# Reading a minibinder's interface with an EthD domain protein

The target is a bacterial EthD domain-containing protein, of which this sequence may be a single domain. Its binding site combines a strand, a neighbouring helical surface and the loop between them.

Target sequence: MYKLMVLYPHPADPQAFKAYYVNQHLPMARKLDGMLRFDYAFPEPLGDATSPWFCIFQAYFPDQATLLTALQSPTGKALAADVPNYSPNGATLLHAFIQE

Starting minibinder, 83 residues: QEKITIKKEVEEKDNQKKYTYYLYDKNGNELAEIIVITEKDKDGKLTKYSMSSLIQINNNVDAFYVIIQFMIDLLREGKRRLQ

This is the structural model for those sequences.
Amino acid sequence: MYKLMVLYPHPADPQAFKAYYVNQHLPMARKLDGMLRFDYAFPEPLGDATSPWFCIFQAYFPDQATLLTALQSPTGKALAADVPNYSPNGATLLHAFIQE
Amino acid sequence: QEKITIKKEVEEKDNQKKYTYYLYDKNGNELAEIIVITEKDKDGKLTKYSMSSLIQINNNVDAFYVIIQFMIDLLREGKRRLQ
Repeated sequence: MYKLMVLYPHPADPQAFKAYYVNQHLPMARKLDGMLRFDYAFPEPLGDATSPWFCIFQAYFPDQATLLTALQSPTGKALAADVPNYSPNGATLLHAFIQE
Repeated sequence: QEKITIKKEVEEKDNQKKYTYYLYDKNGNELAEIIVITEKDKDGKLTKYSMSSLIQINNNVDAFYVIIQFMIDLLREGKRRLQ
């Protein structure tokens, strides 16, 4: 199984991020072909340290090729184009095989 | 028309090569780092091809598309060489 991670930096307006992300962006993300499932979270600190990431999105695919094909799809392109609408500071993508 | 600059670094140790591709926009901002690691046996046969990356998404969607296509091409080449 292969995983995509999308890491979002802290936005200037966290409430605006959450509203757009949950109500506008994620419904489009649910349509991504080849994706097995996704989850997302808003990290909480351990102790006093603030997480460098405001939001973490994770999506799961059978393999790396399926992930890359999904990112090239019309839906994948629309998702990437949508990021500035809620995350003006952008996002960071990582991907890896899931180890067990 | 988004122009992407690609810089390539190669590091070799023993039977392993590490290729690092740095992708930049026209203004010199780093958009992606793509790492390909290969290994060969004593006969020169490819025994490992792995790819990892870190990609920055911003308002330049055309660049994102180019980066993903570049990675697809690298992955296809790696699969051919391993078979």

The binder's fourth strand pairs with the target strand from Ala91 to His95, while its first helix lies against the target's helical surface from Gln64 to Ala81. Every structure and every change in binding described here is computed, not measured. Each variant is compared with the baseline, the best design so far, and mutations always refer to the binder.

## The strand's end and positions outside the site

Would the I57A variant be a stronger or a weaker candidate for binding the target?

Prediction: Far weaker, it seems. Binder Ile57 rests against target Val83, Ala91 and Leu93, and its backbone pairs with Ala91. The alanine variant cannot be placed reliably on the target, so its contacts are unknown, but a methyl group is probably too small to cover this hydrophobic patch.

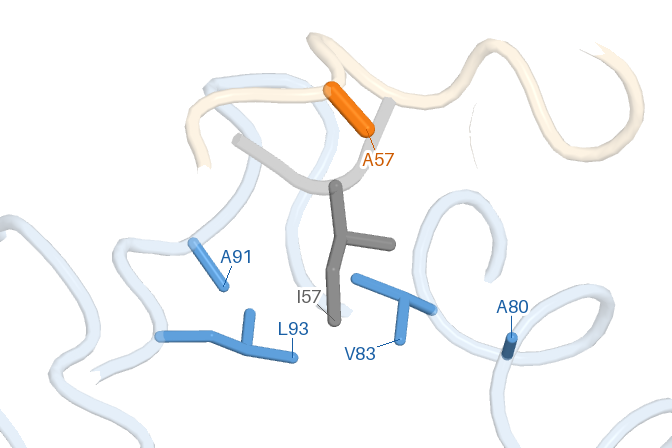
I57A near target Ala80, Val83, Ala91 and Leu93, with the old side chain gray, the new one orange and target residues blue. Throughout, dashed lines are the polar contacts of just the one model drawn; a bond that most other predictions lack is treated as absent in the text.

Does V66K hurt binding to the target?

Prediction: No, it is expected to help, and V66K joins the baseline. Neither valine nor lysine at this helix position touches the target steadily. Elsewhere, binder Tyr65 gains a backbone hydrogen bond to target Gln72, binder Gln69 loses its bond to that residue, and binder Asn59 leaves target Pro84. These shifts do not clearly explain the gain.

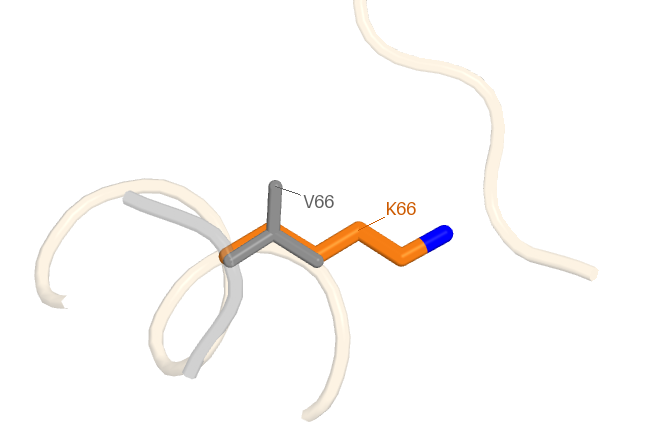
V66K, with no target residue close enough to be drawn.

Does K3E make the binder stick better?

Prediction: No, modelled binding stays roughly where it was, and the baseline keeps Lys3. The mutation reverses a charge in a binder loop that has no lasting contact with the target in either form.

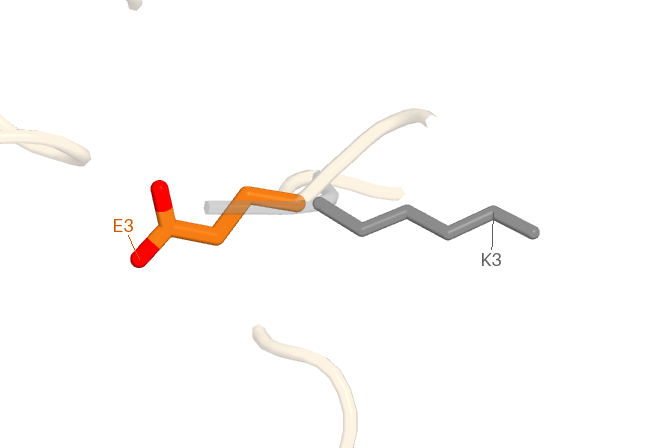
K3E, with no target residue near enough to appear.

## Along the paired strand

Relative to the baseline, is Q56S a tighter or a looser binder?

Prediction: Looser. Binder Gln56 lies against target Thr92 and hydrogen-bonds to it. Serine is also polar, but apparently too short to do the same, and it only grazes target Ala91.

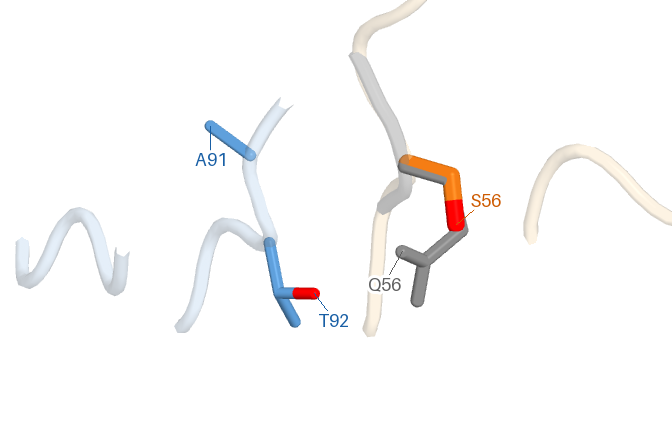
Q56S beside target Ala91 and Thr92.

Would I57W make a stronger or a weaker candidate?

Prediction: Much weaker. Tryptophan keeps the backbone pairing with target Ala91 and meets Ala80 and Val83, but gives up isoleucine's packing against Ala91 and Leu93. Binder Gln56 also loses its hydrogen bond to target Thr92. Although binder Asn59 gains contacts with target Pro84, Ser87 and Pro88, the bulky double ring may fit too poorly for these to compensate.

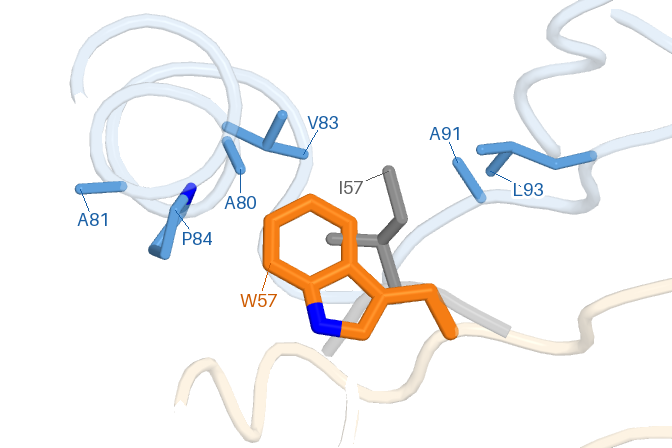
I57W among target Ala80, Ala81, Val83, Pro84, Ala91 and Leu93.

Before M51S goes on an order sheet, should we expect it to hurt binding?

Prediction: Yes, computed binding suffers badly. Binder Met51 hydrogen-bonds to target Gln64 through its backbone. Serine also bonds to Gln64, and binder Asn59 picks up target Pro84, so the contacts do not account for the loss. Methionine's long nonpolar side chain may support the local structure in a way serine cannot.

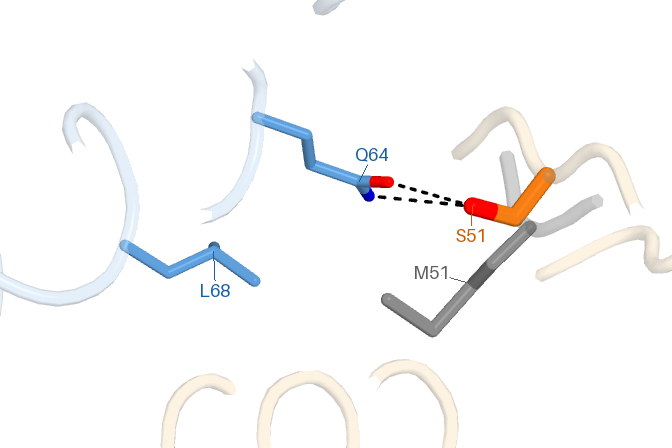
M51S near target Gln64 and Leu68.

## Where helix and strand run together

Does F64L improve the binder's hold on the target?

Prediction: No, it makes modelled binding far worse. From the binder helix, Phe64 spans target Ala80 and Leu93, linking the helical and strand sides of the site. Leucine only brushes Ala80, and binder Leu75 loses contact with target Gln64. Hydrophobicity alone seems insufficient without the ring's reach.

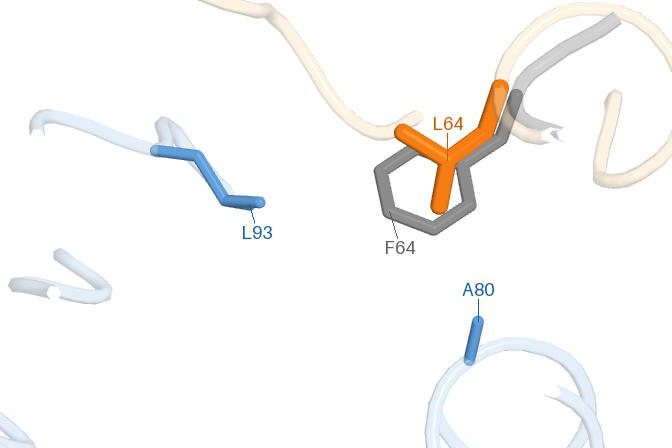
F64L with target Ala80 and Leu93.

Is the S52H variant tighter or looser than the baseline?

Prediction: Looser. Serine and histidine at this strand position both make only glancing contact with target His95, and binder Asn59 gains packing against target Pro84. Nothing in these contacts explains the decline.

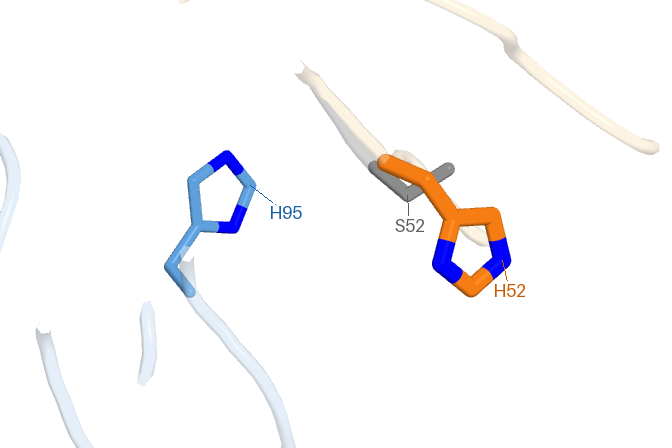
S52H beside target His95.

Is I68F a stronger or a weaker candidate for binding?

Prediction: Weaker by a wide margin. Binder Ile68 nestles against target Leu71 and Gln72, whereas the phenylalanine variant yields no trustworthy bound arrangement. A plausible reading is that the rigid ring is too large for the space between the helices.

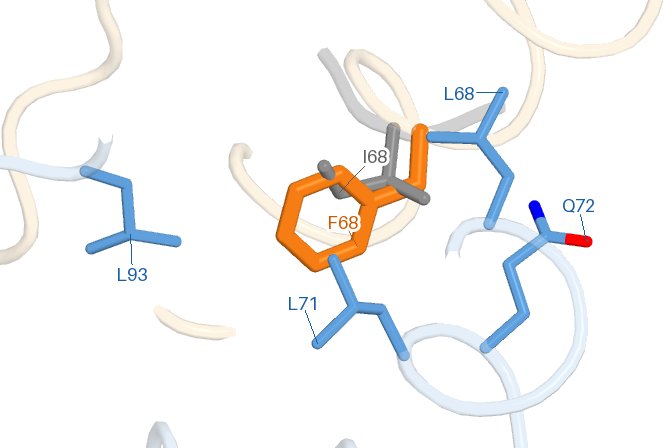
I68F among target Leu68, Leu71, Gln72 and Leu93.

Would I55V cost the binder any affinity?

Prediction: No, it is essentially neutral, and Ile55 stays. Both residues form a backbone hydrogen bond with target Leu93, and binder Asn59 adds contact with target Pro84. Valine, like isoleucine, branches close to the backbone and favors strands, which may make the two interchangeable here.

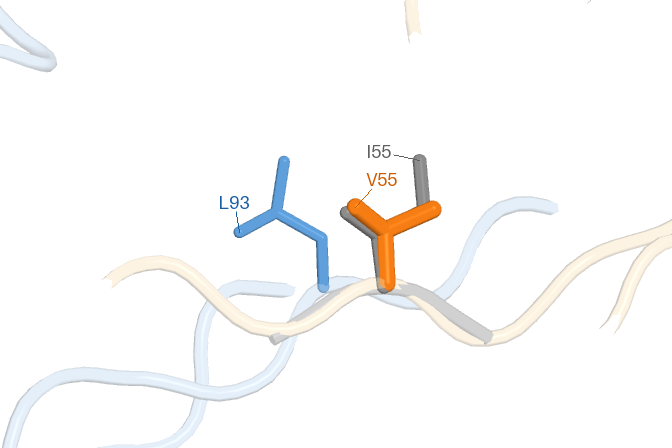
I55V beside target Leu93.

Does I57Y help the binder stick to the target?

Prediction: Yes, computed binding improves, and I57Y joins V66K in the baseline. Tyrosine trades packing against target Ala91 and Leu93 for Ala80, retains Val83 and the backbone pairing with Ala91, and adds a hydrogen bond to the Ala80 backbone. Binder Asn59 now touches target Pro84 and bonds to the backbones of Ser87 and Pro88, while binder Tyr65 loses its backbone bond to target Gln72.

Tryptophan makes similar packing contacts and brings the same Asn59 gains, yet fares far worse. The difference may lie in tyrosine's slimmer ring, its hydroxyl bond to target Ala80, or the survival of binder Gln56's bond to target Thr92.

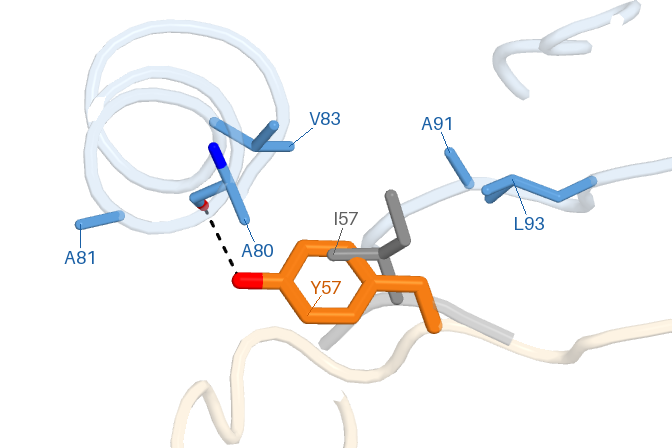
I57Y among target Ala80, Ala81, Val83, Ala91 and Leu93.

Against this baseline, does I55W bind more tightly or more loosely?

Prediction: Far more loosely. The backbone bond to target Leu93 persists, tryptophan adds packing against target Leu71 and Leu93, and binder Leu75 reaches target Leu68. More contact need not mean a better fit: the large ring may crowd a space suited to isoleucine or valine.

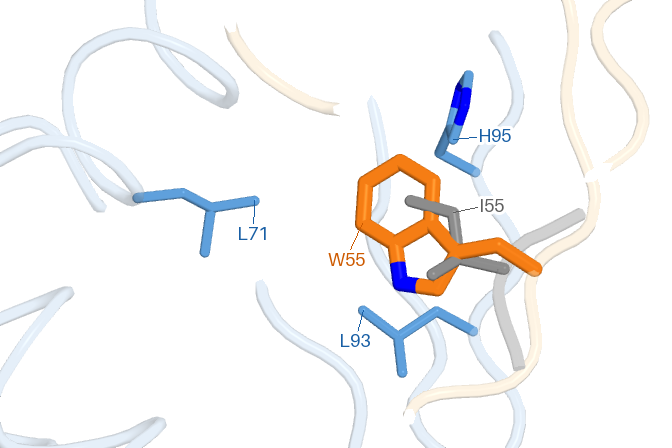
I55W with target Leu71, Leu93 and His95.

## The helix face and its adjoining loop

Would Y65M be a stronger or a weaker candidate?

Prediction: Stronger, it seems, and Y65M is carried forward. Methionine keeps tyrosine's packing against target Gln72 and Lys77 and restores the backbone hydrogen bond to Gln72. Binder Val61 also gains target Lys77, and binder Ile68 gains target Leu68, suggesting that the flexible side chain lets the helix settle more snugly.

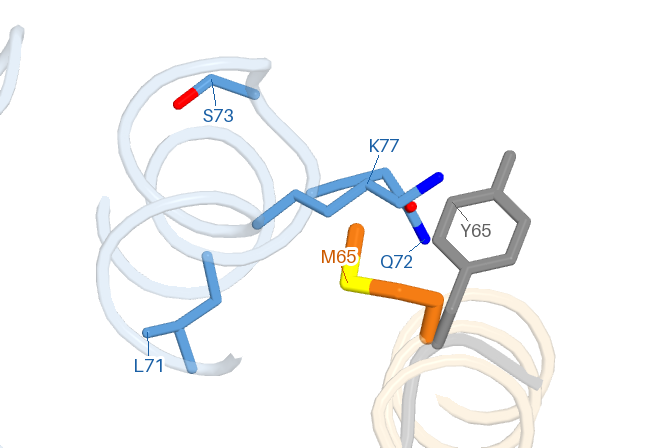
Y65M near target Leu71, Gln72, Ser73 and Lys77.

Does N59G harm binding?

Prediction: No, it is about neutral, and the baseline keeps Asn59. This binder loop residue leans on target Pro84 and hydrogen-bonds to the backbones of Ser87 and Pro88, while glycine merely skims Pro84. Those bonds may contribute little, or glycine's ease in turns may offset their loss.

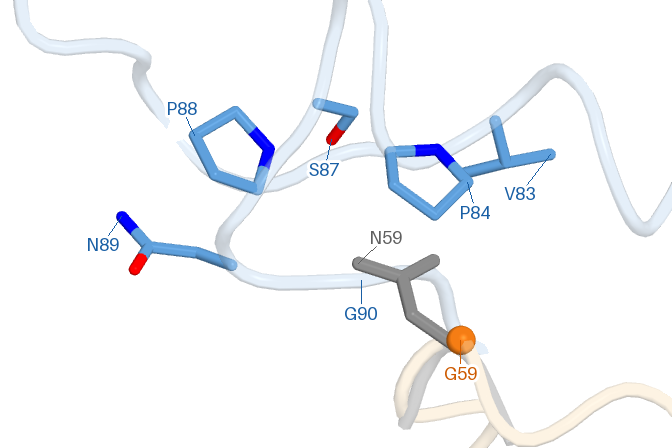
N59G near target Val83, Pro84 and Ser87 through Gly90.

Does N59Y give the binder a better grip?

Prediction: No, expected binding gets worse. Tyrosine keeps contact with target Pro84 but loses the bonds to Ser87 and Pro88, while binder Gln56 gains packing against target Thr92. Glycine loses the same bonds without penalty, so tyrosine's bulk or backbone preferences are the likelier cause.

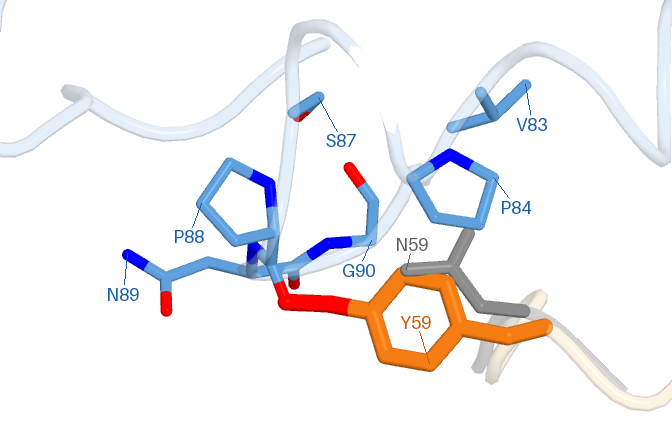
N59Y near target Val83, Pro84 and Ser87 through Gly90.

Relative to the baseline, is I72L tighter or looser?

Prediction: Neither; computed affinity roughly matches, and Ile72 stays. Both side chains sit against target Leu68 and Gln72, so this helix position appears to tolerate either branching pattern.

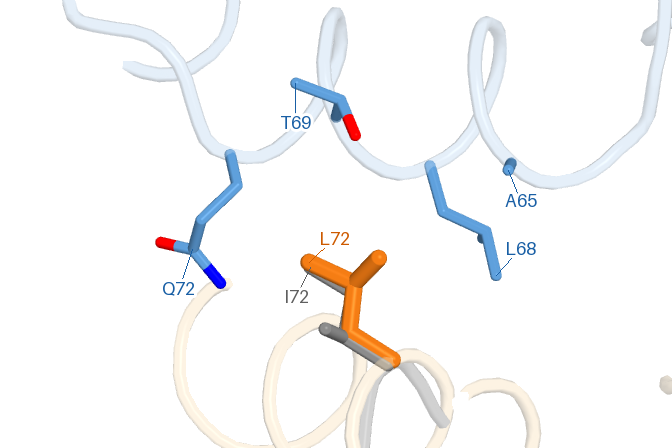
I72L with target Ala65, Leu68, Thr69 and Gln72.

## The interface as a whole

The best design is I57Y/Y65M/V66K, predicted to bind far better than the start, with a confidently modelled interface.

Its sequence: QEKITIKKEVEEKDNQKKYTYYLYDKNGNELAEIIVITEKDKDGKLTKYSMSSLIQYNNNVDAFMKIIQFMIDLLREGKRRLQ

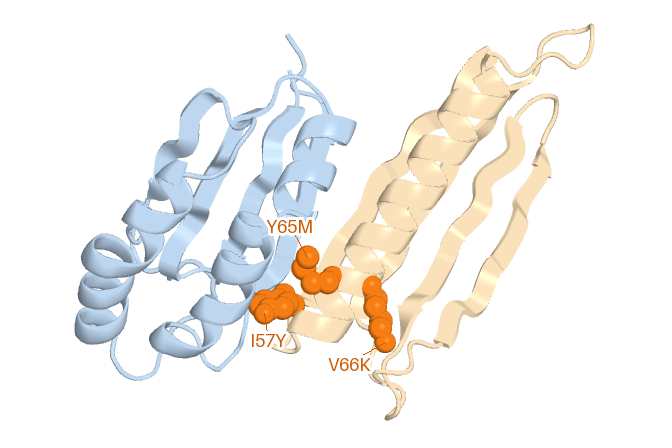
The final complex, with the target pale blue, the binder pale orange and side chains that differ from the start as orange spheres.

The predictions favor a binder strand paired with target Ala91, Leu93 and His95, beside a largely hydrophobic helix face. On the binder strand, they favor methionine at 51, serine at 52, compact isoleucine or valine at 55, and glutamine at 56 to reach target Thr92. Binder position 57 does best with tyrosine, which combines packing with a hydrogen bond to the target backbone.

On the binder helix, they favor phenylalanine at 64, flexible methionine at 65, isoleucine at 68 and either isoleucine or leucine at 72. Lysine is preferred to valine at 66 despite having no steady target contact, and the binder loop accepts asparagine or glycine at 59.

They argue against shrinking binder residues 51, 56, 57 and 64, and against tryptophan at 55 or 57, phenylalanine at 68, histidine at 52 and tyrosine at 59. In these models, matching each side chain to its space appears to matter more than adding contacts.